The starting design is an antibody Fv against the UPF0358 protein MW0995 of Staphylococcus aureus, and it has no dependable placement on this target. Every structure and every verdict on binding here is a computed prediction, not a measurement. Residues are numbered sequentially along each chain.

Target: MAKQATMKNAALKQLTKDADEILHLIKVQLDNLTLPSCPLYEEVLDTQMFGLQKEVDFAVKLGLVDREDGKQIMLRLEKELSKLHEAFTLV

Starting design: VH: QVQLVQSGAEVKKPGASVKVSCKAFGYTFTDFAIHWVRQAPGQGLEWVGWILPGLDLIRYAQKFQGRVTMTRDTSISTAYMELSRLRSDDTAVYYCARRLANAPGGALAYWGQGTMVTVSS VL: DIQMTQSPSSVSASVGDRVTIACQASQSSFNYLNWYQQRPGKAPQLLIYKTNRLQSGVPSRFSGSGSGTDFTLTINSLQPEDFATYYCQQYKYGVWTFGGGTKLEIK

## Mutant 1: CDR-H3

The change is heavy-chain proline 104 to tryptophan, with no reliable contacts known for the proline. The mutant scores about level with the start and remains unplaced. The starting design stays the current lead.

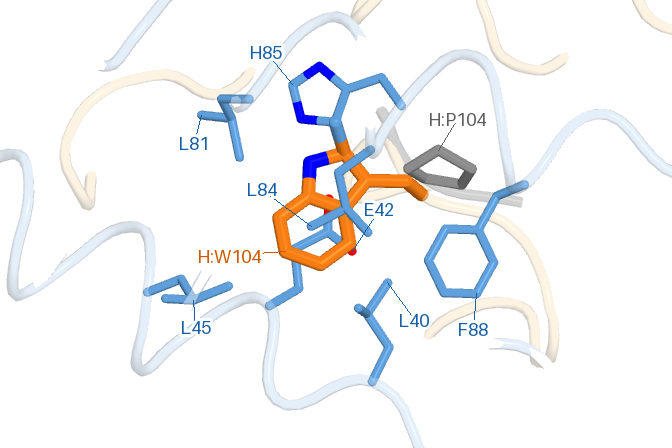
Heavy-chain proline 104 to tryptophan near target Leu84, His85 and Phe88, with the old side chain gray, the new one orange and target residues blue. In every panel, a dashed line is a polar contact in that particular model; only those that persist from model to model count as bonds in the text.

## Mutant 2: CDR-H3

Heavy-chain glycine 106, also without assignable contacts, changes to histidine. This scores just as poorly as the current lead, again with an uncertain placement, and is dropped.

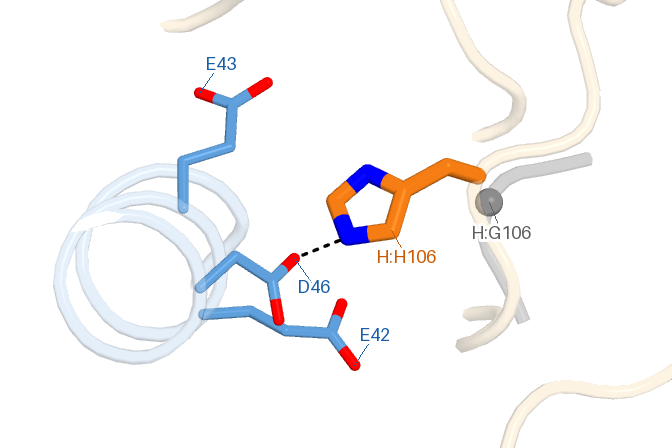
Heavy-chain glycine 106 to histidine, with target Glu42, Glu43 and Asp46.

## Mutant 3: CDR-H3 and CDR-L3

Heavy-chain asparagine 102 and light-chain tyrosine 91, neither with a known partner, both change to lysine. The mutant scores far above the start and becomes the current lead.

The Fv now has a defined position, with light-chain Lys91 forming salt bridges to target Glu42 and Asp46. Heavy-chain Lys102 finds no consistent partner. The two acids lie one helical turn apart, so a positive charge between them probably anchors the complex, although neither change is tested alone.

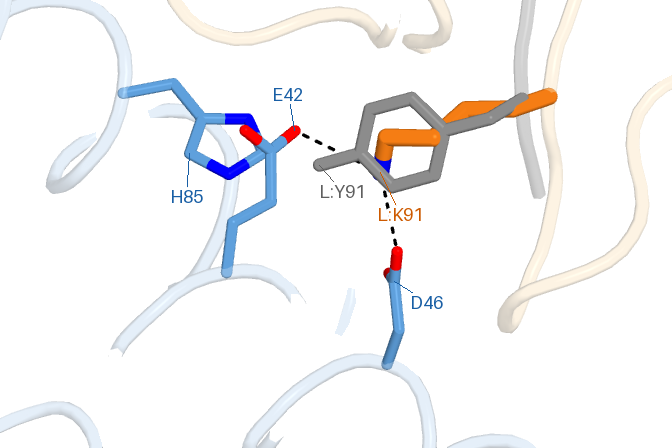
Light-chain tyrosine 91 to lysine, with target Glu42, Asp46 and His85.

## Mutant 4: CDR-H1 and CDR-L2

The changes are heavy-chain phenylalanine 32 to tryptophan and light-chain lysine 50 to asparagine. The phenylalanine has no stable contact, while the lysine forms a salt bridge with target Glu86 and a hydrogen bond with Thr89. The pair is predicted to be harmful and is not kept.

The tryptophan rests on target Pro39, but the asparagine only grazes Thr89. Losing the salt bridge may outweigh the added packing, though the larger ring could also be responsible.

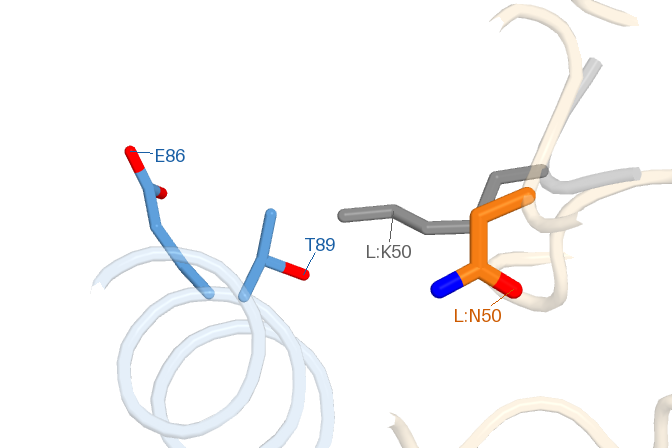
Light-chain lysine 50 to asparagine, with target Glu86 and Thr89.

## Mutant 5: CDR-H3 and CDR-L3

Heavy-chain glycine 105 changes to threonine, and light-chain lysine 92 to histidine. The glycine backbone hydrogen-bonds to target Glu42, and the lysine brushes Glu78. Together the changes are predicted to be harmless, and the current lead stands.

The threonine meets target Glu42 only lightly, and the histidine still brushes Glu78. New packing by heavy-chain Arg99 against target Pro39 and Glu42 may offset the lost bond.

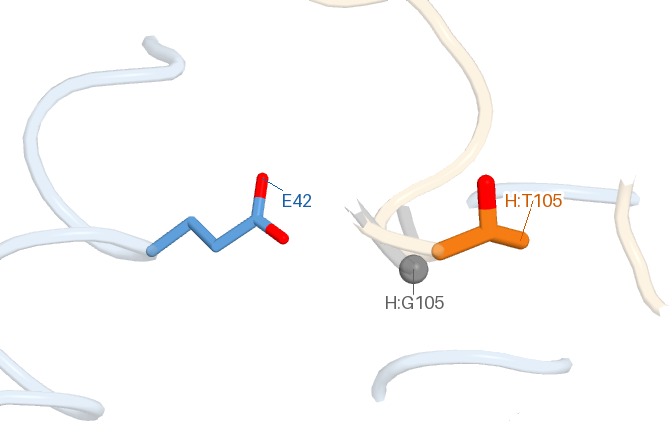
Heavy-chain glycine 105 to threonine, beside target Glu42.

## Mutant 6: CDR-H3

Heavy-chain proline 104 to tryptophan returns, now in a design where the proline lies against target His85. It scores about the same as the current lead and is not carried forward.

The tryptophan spreads across target Tyr41, Glu42, Leu45, Leu84, His85 and Phe88, while light-chain Lys50 loses its hold on target Thr89. The gain and loss may cancel: a wider footprint need not improve predicted binding.

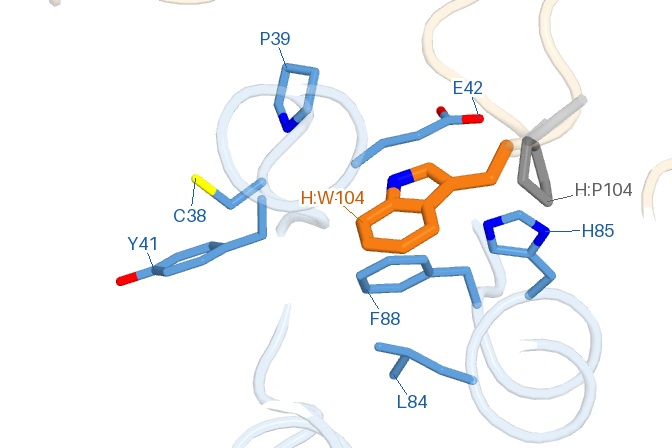
Heavy-chain proline 104 to tryptophan, with target Tyr41, Glu42, Leu84, His85 and Phe88.

## Mutant 7: CDR-H2 and CDR-L3

Heavy-chain leucine 55 changes to methionine, and light-chain lysine 91 to asparagine. The leucine skims target Val44, and the lysine bridges Glu42 and Asp46. The mutant scores far below the current lead and is discarded.

The methionine contacts target Leu40, while the asparagine offers a hydrogen bond to Asp46 in place of the salt bridges. As in mutant 3, the likeliest explanation is that this acidic patch needs a positive charge, though the methionine's share is unknown.

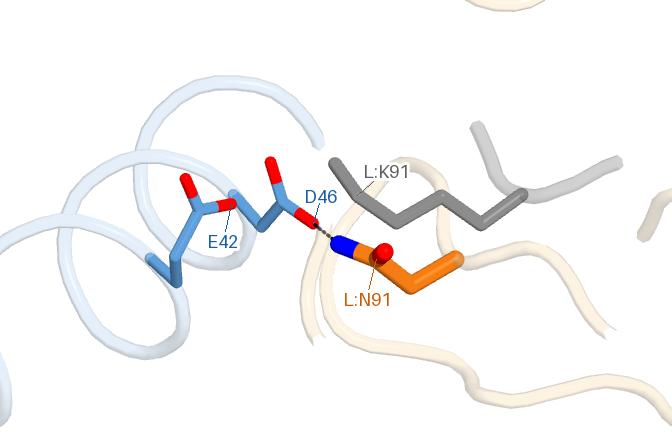
Light-chain lysine 91 to asparagine, with target Glu42 and Asp46.

## Mutant 8: CDR-L3

Light-chain tyrosine 93 changes to methionine. The tyrosine lies against target Met49, Phe50, Gln53, Met74 and Glu78, hydrogen-bonding to the last. The change is predicted to be harmless but is not adopted.

Methionine retains the contacts with target Met49, Phe50 and Gln53, and the backbone of light-chain Gly94 gains a hydrogen bond to target Asp46. Covering this largely hydrophobic patch seems to matter more than the tyrosine hydroxyl.

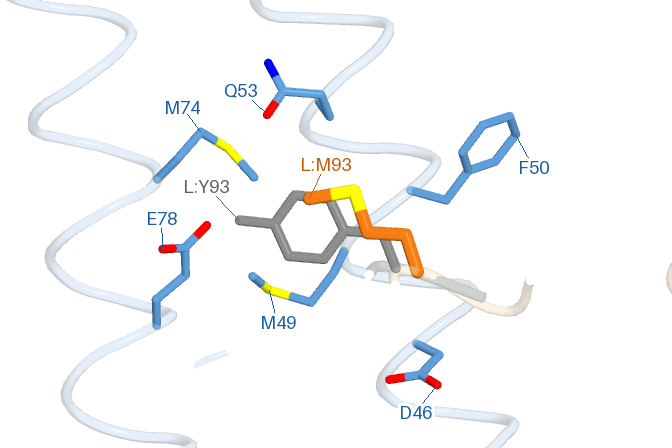
Light-chain tyrosine 93 to methionine, with target Met49, Phe50, Gln53, Met74 and Glu78.

## Mutant 9: CDR-H2 and CDR-L3

The changes are heavy-chain arginine 59 to valine and light-chain lysine 92 to glutamate. The arginine leans on target Phe50, and the lysine just reaches Glu78. The pair is predicted to be very harmful and is rejected.

The Fv can no longer be placed reliably, so contacts offer no explanation. Glutamate may be repelled by the acidic target surface, valine may be too short to cover target Phe50, or both.

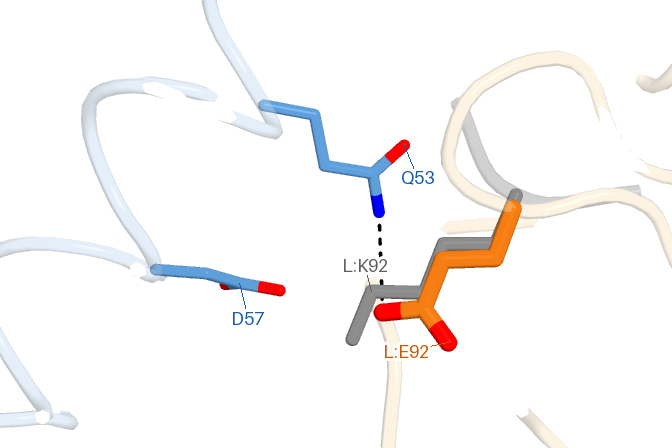
Light-chain lysine 92 to glutamate, with target Gln53 and Asp57 and the old binder overlaid on the new pose.

## Mutant 10: CDR-L2

Light-chain glutamine 55, which has no lasting contact with the target, changes to leucine. The mutant scores below the current lead and is set aside.

Leucine does not engage the target either, and the contacts leave the decline unexplained. An indirect effect on loop shape or chain pairing is possible.

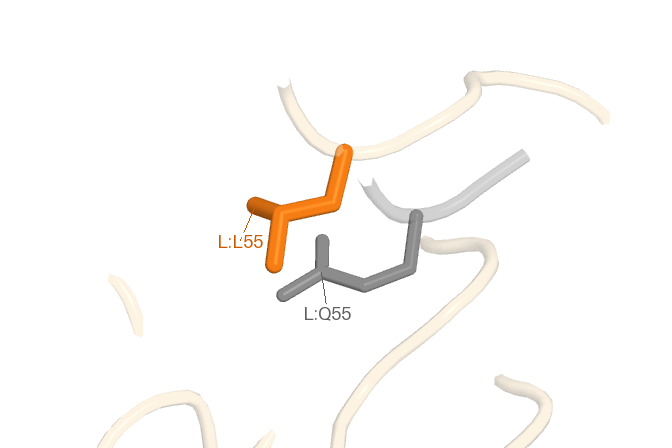
Light-chain glutamine 55 to leucine, with no target residue near enough to draw.

## Mutant 11: CDR-H2

Heavy-chain leucine 57, which sits against target Thr47, changes to histidine. This is predicted to be harmful, so leucine stays.

Histidine only grazes target Val44 and Thr47, and contacts shift elsewhere in both chains. A flat, polar ring probably fits this spot less well than an aliphatic side chain.

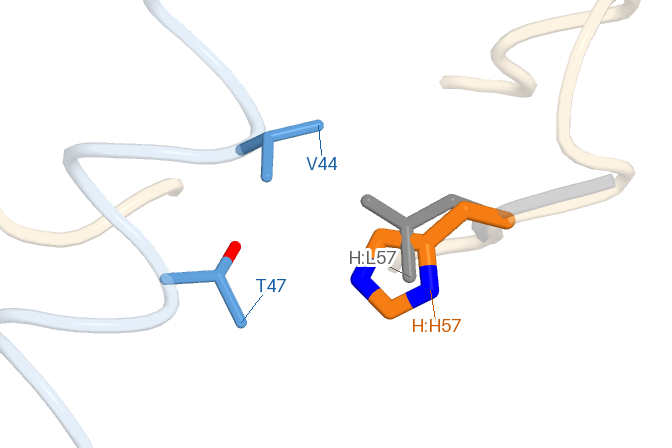
Heavy-chain leucine 57 to histidine, with target Val44 and Thr47 and the old binder overlaid on the new pose.

## Mutant 12: CDR-H1 and CDR-H2

Heavy-chain alanine 33 changes to asparagine, and heavy-chain arginine 59 to phenylalanine. The alanine contacts target Glu43, and the arginine Phe50. Scoring above the current lead, this mutant takes its place.

Asparagine still meets target Glu43, while phenylalanine covers both Thr47 and Phe50. An aromatic ring plausibly suits this uncharged part of the helix better than arginine, but the asparagine may contribute too.

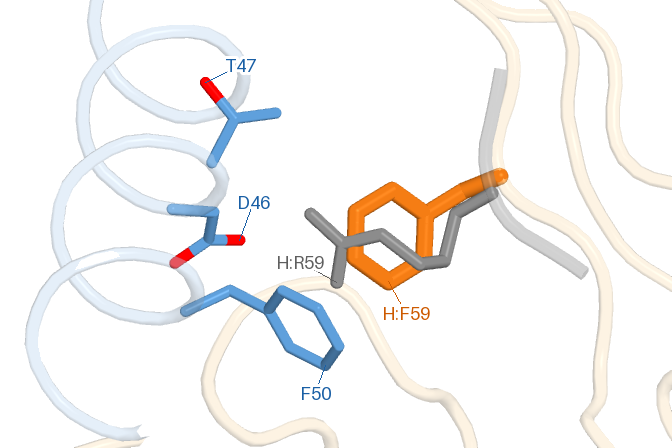
Heavy-chain arginine 59 to phenylalanine, with target Asp46, Thr47 and Phe50.

## Mutant 13: CDR-H1

Heavy-chain aspartate 31, in slight contact with target Leu40, changes to serine. The result scores level with the current lead, which is retained.

Serine brushes target Pro39 and Leu40, suggesting a tolerant edge position. A salt bridge between light-chain Lys92 and target Glu78 disappears without evident cost.

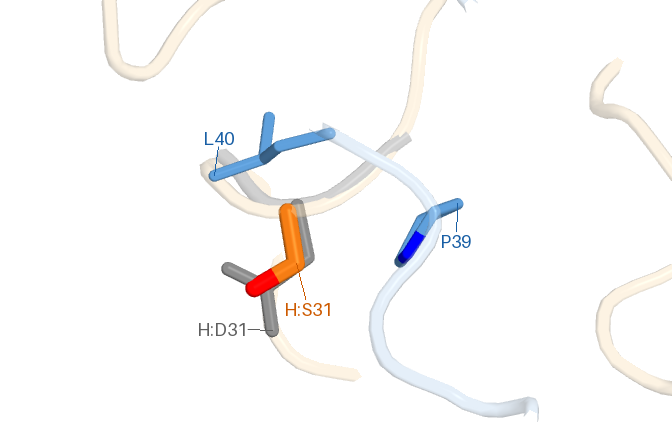
Heavy-chain aspartate 31 to serine, with target Pro39 and Leu40.

## Mutant 14: CDR-L1

Light-chain tyrosine 32 changes to isoleucine. The tyrosine presses against target His85 and hydrogen-bonds to Glu86. The change is predicted to be helpful, and the mutant becomes the current lead.

Isoleucine scarcely reaches target His85 and lacks the hydrogen bond, so the contacts do not account for the gain. A smaller side chain might let neighboring loops settle more easily.

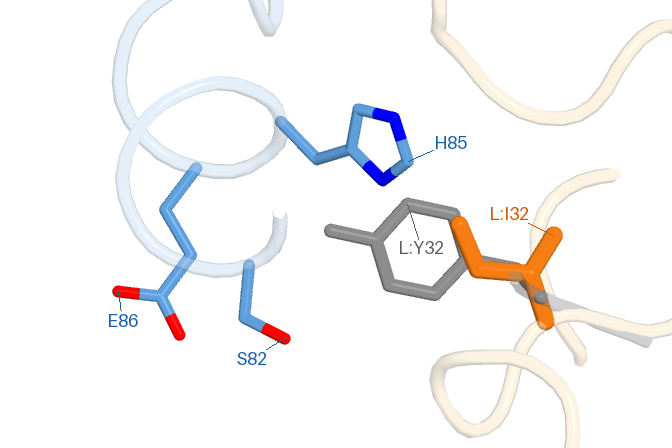
Light-chain tyrosine 32 to isoleucine, with target Ser82, His85 and Glu86.

## Mutant 15: CDR-L1

Light-chain phenylalanine 30, which lies along target Glu78, Leu81, Ser82 and His85, changes to serine. The mutant scores below the current lead and is not kept.

Serine retains only a glancing contact with target His85. It is probably too small and polar to replace a ring spanning successive turns of the helix.

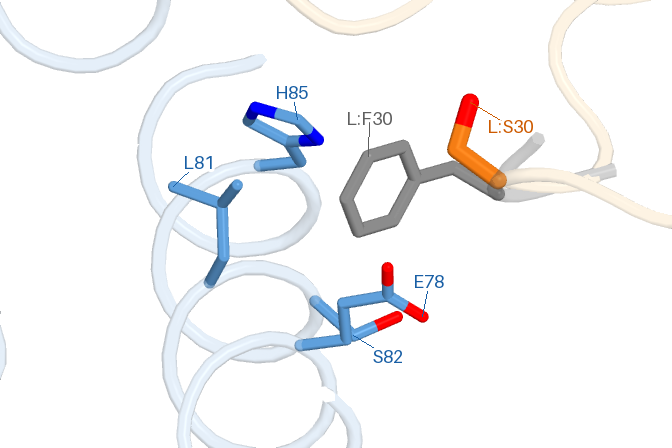
Light-chain phenylalanine 30 to serine, with target Glu78, Leu81, Ser82 and His85.

## The resulting design

Mutant 14 is the best overall, scoring far above the start with a moderately confident predicted interface. It carries the new heavy-chain residues Asn33, Phe59 and Lys102, and light-chain Ile32 and Lys91.

Final design: VH: QVQLVQSGAEVKKPGASVKVSCKAFGYTFTDFNIHWVRQAPGQGLEWVGWILPGLDLIFYAQKFQGRVTMTRDTSISTAYMELSRLRSDDTAVYYCARRLAKAPGGALAYWGQGTMVTVSS VL: DIQMTQSPSSVSASVGDRVTIACQASQSSFNILNWYQQRPGKAPQLLIYKTNRLQSGVPSRFSGSGSGTDFTLTINSLQPEDFATYYCQQKKYGVWTFGGGTKLEIK

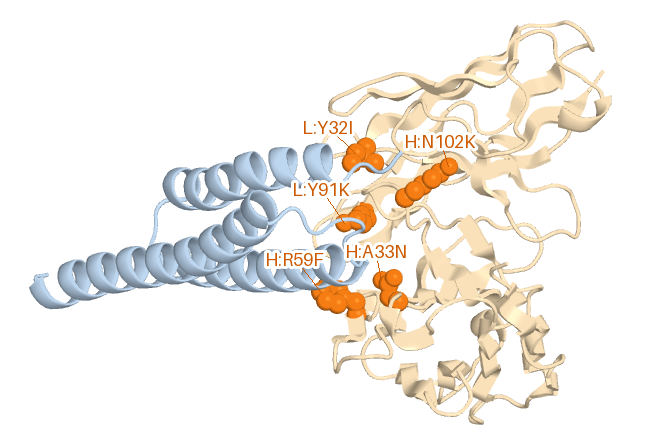
The final complex, with the target pale blue, the binder pale orange and side chains that differ from the start as orange spheres.

## What this target wants

The predictions favor positive charge facing the target's acids. The strongest case is light-chain Lys91 at target Glu42 and Asp46, although it only ever changes alongside another residue. Heavy-chain Arg99 adds salt bridges to target Glu42 and Glu43. Near the target's end, light-chain Lys50 hydrogen-bonds to target Thr89, and heavy-chain Lys102 pairs backbones with target Leu90.

Around these, the predictions favor hydrophobic cover: heavy-chain Leu57 and Phe59 over target Thr47 and Phe50, light-chain Phe30 along target Glu78 to His85, and tyrosine or methionine at light-chain 93 over target Met49 and Phe50. They also prefer isoleucine to tyrosine at light-chain 32.

They argue against serine at light-chain 30, histidine at heavy-chain 57 and leucine at light-chain 55. Paired changes also caution against neutralizing light-chain 91 or 50, and against combining an acid at light-chain 92 with a short side chain at heavy-chain 59. Extra bulk at heavy-chain 104 brings no predicted benefit.